Reshaping a minibinder against a DUF2267 protein

A tryptophan stands out on one helix of the target, a DUF2267 domain-containing protein from Pseudonardiaceae's family of bacteria, the Pseudonocardiaceae. The site also takes in several arginines, a stretch with valine, threonine and isoleucine, and a glutamate-rich loop. A 65-residue minibinder meets it with two helices. All structures and binding effects here are computed predictions, not measurements.

Target sequence: MDYHQFVDEVAERADVSREQAEALTRATLWTLGERITGGEARHIAGQLPVELQTRLIAAEEEAEGFSLDEFIRRTAERAGVDRGTADIGTAAVFATLRDTISGDDVRHMMSQLPLEFREVAPGPRLSDVRVTGGDLP

Starting binder: STEERFARDFRRASGRFQEYFGGYLRRILEENGSLSEEDLADYLFAYEVFLEKFLDAQKRKLAAQ

Co-folded model of the target and the binder:
């Protein structure tokens, strides 16, 4: 998937303009790169268009441990959109990532994120009772 | 000191940036036999993005102190 196809998918999924989809894509990948380790970011980036690799590769190696709430807040600020739009846009970017990188790499990336991120990422497919995140103790 | 910490952080981060995106340019050179003006412009753009993110992260560290 090239850069333009990626942005078009985000725009369609989030029901936003192409300009907003570009901003949401860049902001979400920037924030994701801060939330996962530098090694994981570099691993995923190799499956992205180079224009998006620059957005995902964080300046620092260590992952920050911020919440989903802080993730959405940073994304909204960086994309110049309200929080509701950032919430929808974050989900759209994560869904588009799932279509772009291997399923094993999606699972590996999600393993670095708190379980609350399952509600944003492609969680509906993980809501089947046979997946680990769907069971209650 | 804050200035010494900033300089150290920058050297480490820029070194990692060069390793990743310099490695990307090296692969293009090896595969294509040359680097285009577009390849170099893409690298410089990536460096500008890196600087924006690095400075933002440093500002957040200072605000947390």
């Amino acid at each position: 998937m090239d850069y333009h196809q990626f942005v078009d998918e985000v725009a369609e999924r989030a029901d936003v303009s192409r300009e907003q989809a570009e901003a949401l894509t860049r902001a979400t990948l920037w924030t994701l790169g801060e939330r996962i380790t530098g090694g994981e970011a570099r691993h995923i980036a190799g499956q992205l268009p180079v224009e998006l690799q620059t957005r995902l590769i964080a300046a620092e190696e260590e992952a920050e441990g911020f919440s989903l709430d802080e993730f959405i807040r940073r994304t909204a600020e960086r994309a110049g959109v309200d929080r509701g739009t950032a919430d929808i846009g974050t989900a759209a970017v994560f869904a588009t990532l799932r279509d772009t990188i291997s399923g094993d790499d999606v699972r590996h990336m999600m393993s670095q994120l708190p379980l609350e991120f399952r509600e944003v990422a492609p969680g509906p497919r993980l809501s089947d009772v046979r997946v680990t995140g769907g069971d209650l103790p | 000191s804050t200035e010494e910490r900033f300089a150290r952080d920058f050297r480490r981060a820029s070194g990692r940036f060069q390793e990743y995106f310099g490695g990307y340019l090296r692969r293009i050179l090896e595969e294509n036999g040359s680097l285009s003006e577009e390849d170099l412009a893409d690298y410089l753009f990536a460096y500008e993005v890196f600087l924006e993110k690095f400075l933002d992260a440093q500002k957040r560290k200072l605000a947390a102190q």

Each trial alters the best design so far, and its substitutions are kept only if they improve on it. Residues belong to the binder unless marked as the target's.

Does E48->D with V49->A outperform the starting design? On helix 2, E48 has no steady partner, while V49 rests against target T54 and R55. No, it is predicted to underperform. D48 remains free, A49 reaches only target T54, and E52 gains a salt bridge to target R55. The smaller alanine may give up useful packing, or aspartate may weaken the helix.

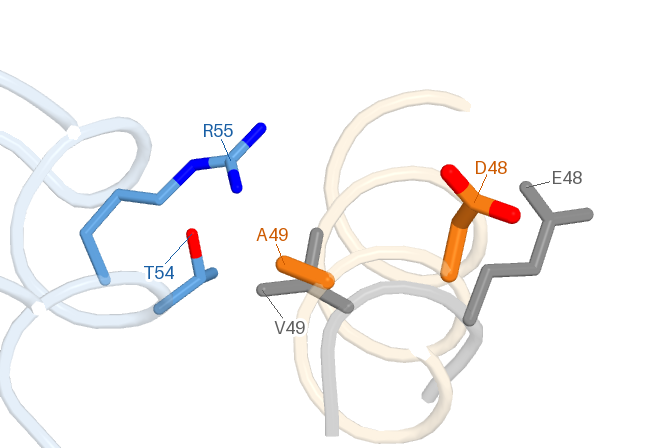
V49->A and E48->D near target T54 and R55, with old side chains gray, new ones orange and target residues blue. These views use one predicted model apiece and draw its polar contacts as dashes; only those that persist from model to model count as bonds in the text.

Do L44->A and A57->R leave the target bound more firmly? L44 makes no lasting contact, and A57 only grazes target E60. Yes, far more firmly in the prediction, and both substitutions carry forward. A44 stays off the interface, but R57 lies against target E60 and E64, forms a salt bridge with the latter and hydrogen-bonds to the backbone of target E62. F45 and K53 now pack against target R55 in place of V49. A long, positive side chain reaching the acidic loop is the likeliest explanation, though the two changes are not separated.

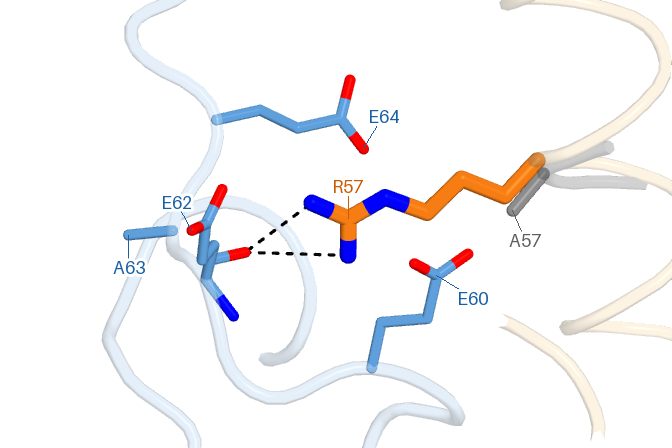
A57->R beside target E60, E62, A63 and E64.

How do F50->M and K53->R affect the binder? F50 touches target A59, while K53 packs against target W30 and R55 and hydrogen-bonds to the target backbone at T54, R55 and I57. The variant probably falls far short of the best design so far. It cannot be placed reliably, so its contacts are unknown. Arginine's broad tip may not fit where lysine's compact one does, or the aromatic ring may be missed.

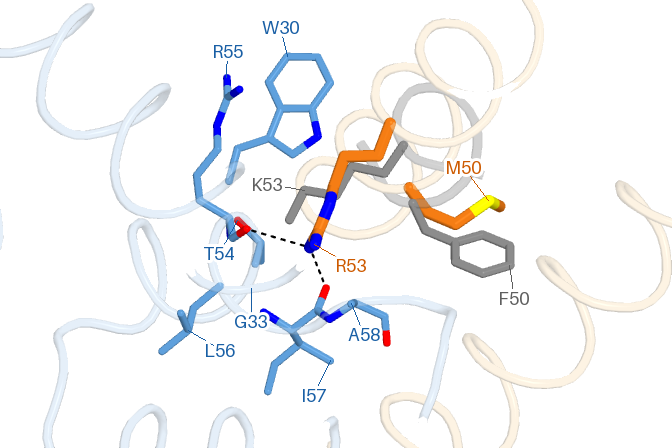
K53->R and F50->M with target W30, G33 and T54 through A58.

Does E52->R with K61->N beat the best design so far? E52 leans on target W30, and K61 forms a salt bridge with target E60. No, it is predicted to do far worse, and no dependable complex emerges. Asparagine cannot keep the salt bridge, and R52 may be unwelcome near the target's arginines.

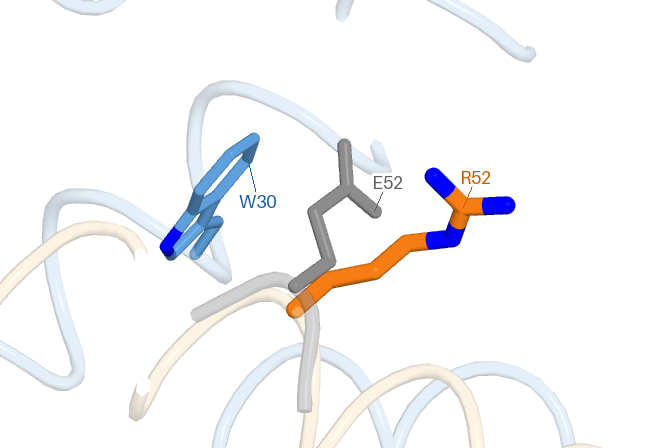
E52->R next to target W30.

Is the target held more firmly after E31->R and R57->K? E31 lies off the interface on helix 1, while R57 engages target E60, E62 and E64. No, predicted binding is much weaker. R31 finds no partner. K57 forms salt bridges with target E60 and E64 but lacks the backbone hydrogen bond, while A13 gains contact with target A59, and V49 with target R55. This suggests that charge alone cannot replace arginine's reach and multiple hydrogen-bond donors, although R31 may also contribute.

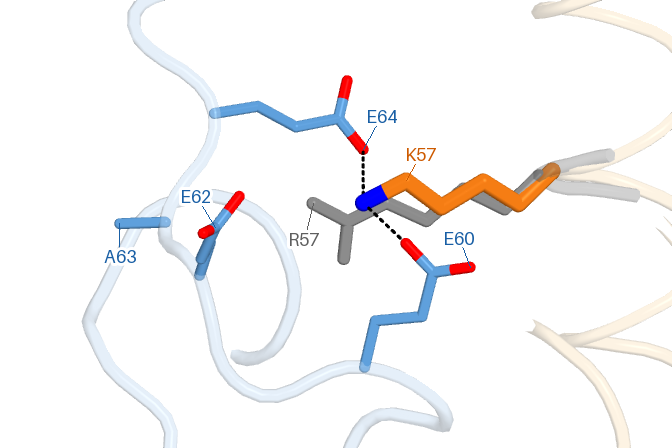
R57->K among target E60, E62, A63 and E64.

What comes of Y20->N with D56->M? Y20, on helix 1, covers target R42, Q53 and I57 and hydrogen-bonds to the glutamine. D56 touches target W30 and pairs with target R78, close to the like-charged target E34. The variant probably underperforms by a wide margin, and its position on the target is uncertain. Losing either a broad ring or a salt bridge could be responsible.

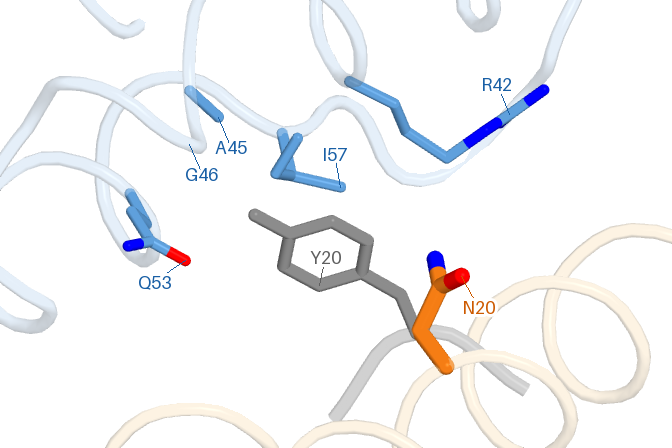
Y20->N laid onto the earlier design's pose, with target R42, Q53 and I57.

Does Y20->N outperform the best design so far when paired with D56->E? The same tyrosine goes, but the side chain by target W30 and R78 stays acidic. No, the prediction is again far worse. E56 keeps the aspartate's contacts, whereas N20 only brushes target R42 and I57, and Y24 leaves target V50. That points to the missing tyrosine, without clearing E56.

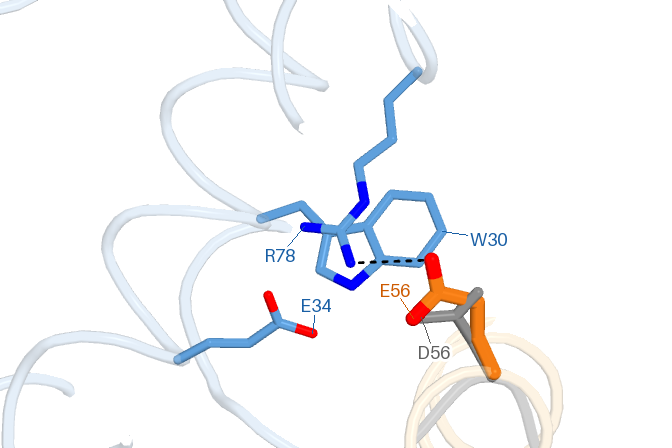
D56->E beside target W30, E34 and R78.

Do K53->N and R60->A tighten binding? K53 bonds to the target backbone beside target W30. R60 forms salt bridges with target E34 and E64, near the positive target R74 and R78. No, binding is expected to be far looser, and no trustworthy arrangement is found. Asparagine is probably too short for lysine's hydrogen bonds, and alanine can form neither bridge.

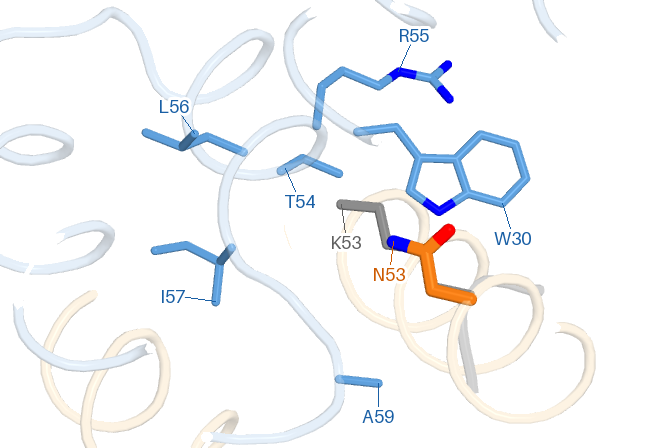
K53->N overlaid on the earlier pose, with target W30, T54, R55 and I57.

How does the binder fare with Y20->E and K53->Y? These replace the ring over target R42, Q53 and I57 and the lysine beside target W30. It probably fares far worse, with no clear placement. Glutamate offers little packing surface, and tyrosine is unlikely to reproduce lysine's backbone bonds, so both helices may lose their hold.

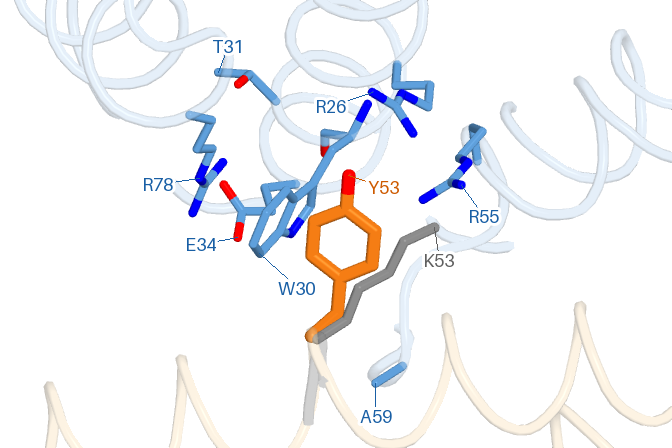
K53->Y overlaid on the earlier pose, with target residues including W30, E34, R55 and R78.

Is F21->I with R57->A an improvement? F21 sits against target T54 and I57, and R57 reaches target E60, E62 and E64. No, it is predicted to underperform badly, and the complex is left unresolved. Alanine cannot supply arginine's loop contacts, and isoleucine may fill the ring's space poorly.

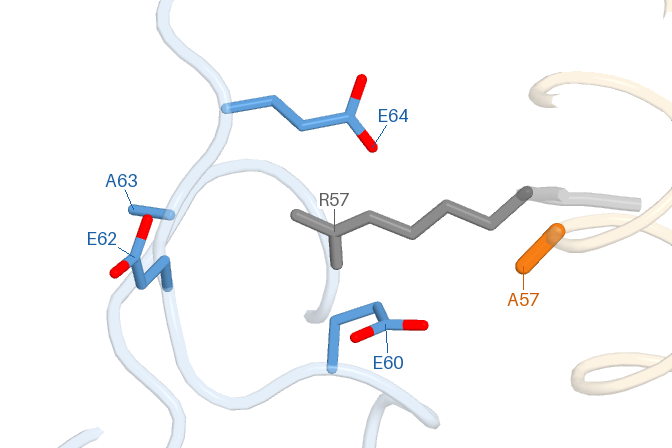
R57->A facing target E60, E62, A63 and E64.

Would D56->K and K61->N give a firmer hold? D56 pairs with target R78, and K61 with target E60. No, the computed hold is far weaker, with no reliable binding geometry. Neither original salt bridge can survive these substitutions, and K56 may repel target R78.

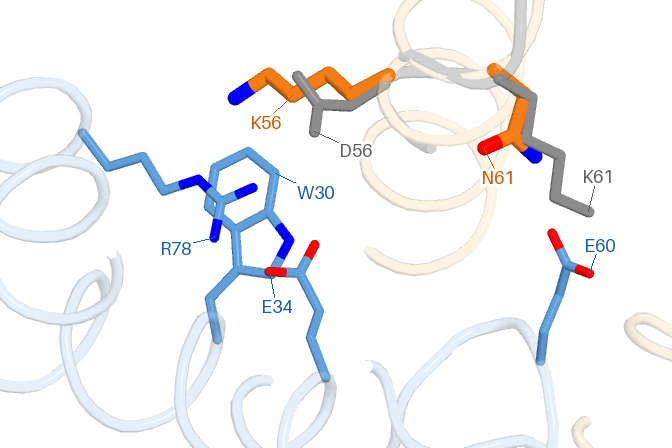
D56->K and K61->N overlaid on the earlier pose, with target W30, E34, E60 and R78.

What is the effect of F50->W and F54->R? Both phenylalanines contact target A59, and F54 also meets target E60. The variant probably does far worse. Both new residues still touch target A59, and R54 forms a salt bridge with target E60, which is no longer close to D9. However, E52 loses target W30, and K53 stops packing against target R55. The new side chains may disturb the fit of helix 2 more than a salt bridge can repay.

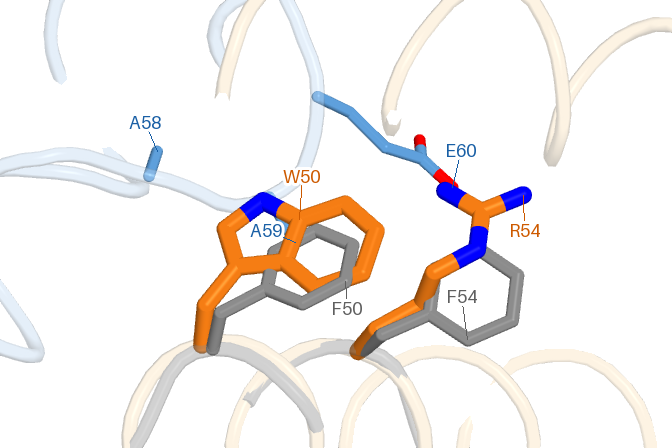
F54->R and F50->W beside target A58, A59 and E60.

Does R16->E with K61->R surpass the best design so far? R16 forms a salt bridge with target E61, near target R42, and K61 pairs with target E60. No, it is predicted to underperform. R61 keeps its bridge and R57 gains one to target E60, but E16 now presses against the like-charged target E61. Trading attraction for repulsion is the likely cost.

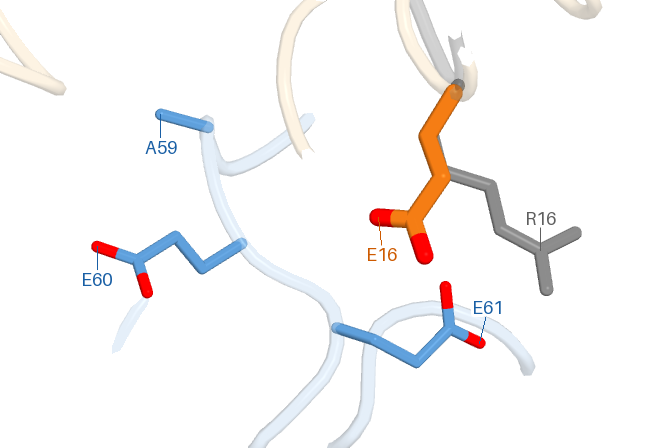
R16->E near target A59, E60 and E61.

Is the target bound more firmly with Y24->R and K59->L? Y24 rests on target V50, while K59 has no steady partner. Yes, predicted binding is firmer, and both substitutions are kept. R24 still lies against target V50, and L59 stays off the interface. These contacts do not explain the gain, and neither substitution can be credited alone.

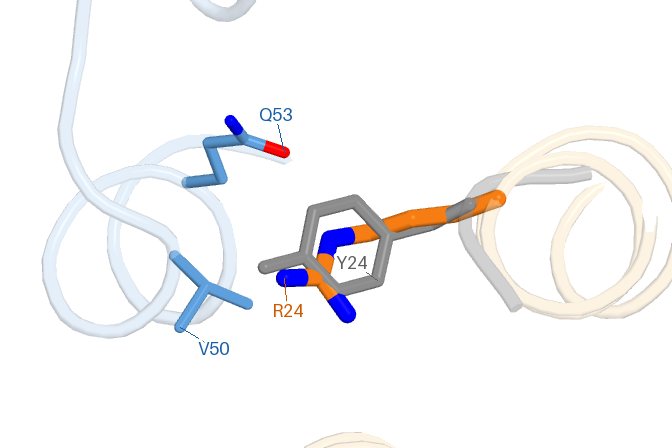
Y24->R beside target V50 and Q53.

How do Y20->M and K53->E change things? Y20 hydrogen-bonds to target Q53, and K53 to the target backbone at T54, R55 and I57. The variant probably lands far below the best design so far, and it finds no convincing position. Glutamate cannot donate hydrogen bonds to backbone carbonyls, and methionine lacks tyrosine's ring and hydroxyl, so either could hurt.

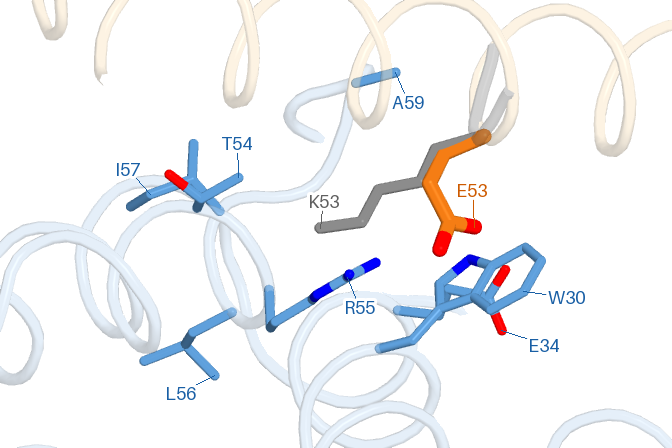
K53->E overlaid on the earlier pose, with target W30, E34, T54, R55 and I57.

Does R57->A with L59->K outperform the best design so far? R57 engages target E60, E62 and E64, while L59 has no lasting contact. No, it is predicted to be far worse. Neither restored residue steadily touches the target. F45 and K53 also stop packing against target R55, and F54 against target E60. R57 therefore seems to help seat helix 2, though losing L59 may matter too.

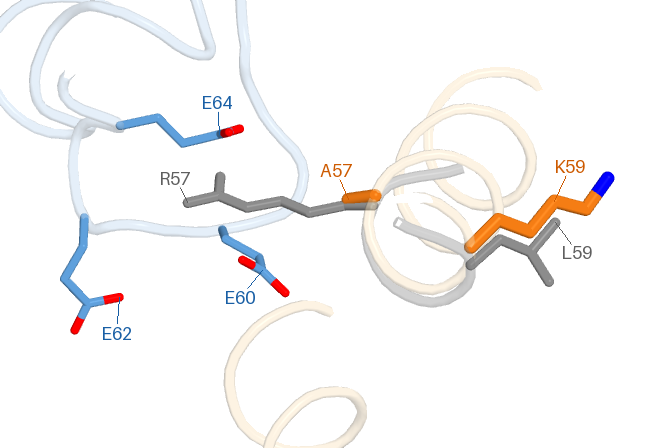
R57->A and L59->K, with target E60, E62 and E64.

The best design overall carries Y24->R, L44->A, A57->R and K59->L. It is predicted to bind far better than the start, with a confidently modelled interface.

Final binder: STEERFARDFRRASGRFQEYFGGRLRRILEENGSLSEEDLADYAFAYEVFLEKFLDRQLRKLAAQ

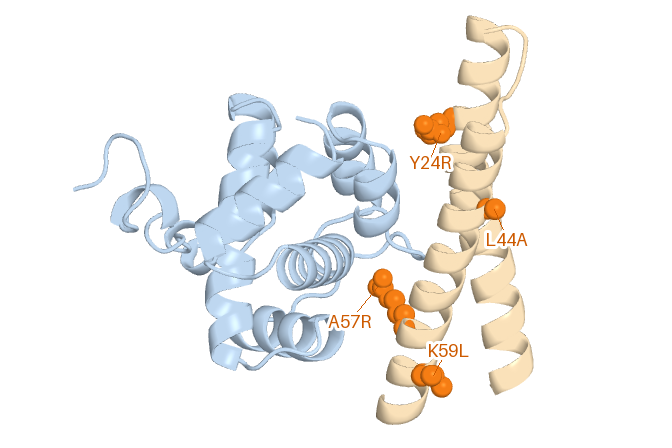
The final complex, with the target pale blue, the binder pale orange and side chains that differ from the start as orange spheres.

Because substitutions come in pairs, the needs of single positions are inferences. The predictions favor arginine at 57 for the target's acidic loop, supported by positive side chains at 16, 60 and 61. They favor lysine at 53 for the target backbone beside W30, and an acid at 56 facing target R78. Y20 and F21 supply aromatic packing around target I57, F50 and F54 cover target A59, and arginine is accepted at 24 against target V50. The predictions argue against shrinking Y20, reversing charges in salt bridges, trading aromatic packing for an extra charge, and treating lysine and arginine as interchangeable at 53 or 57.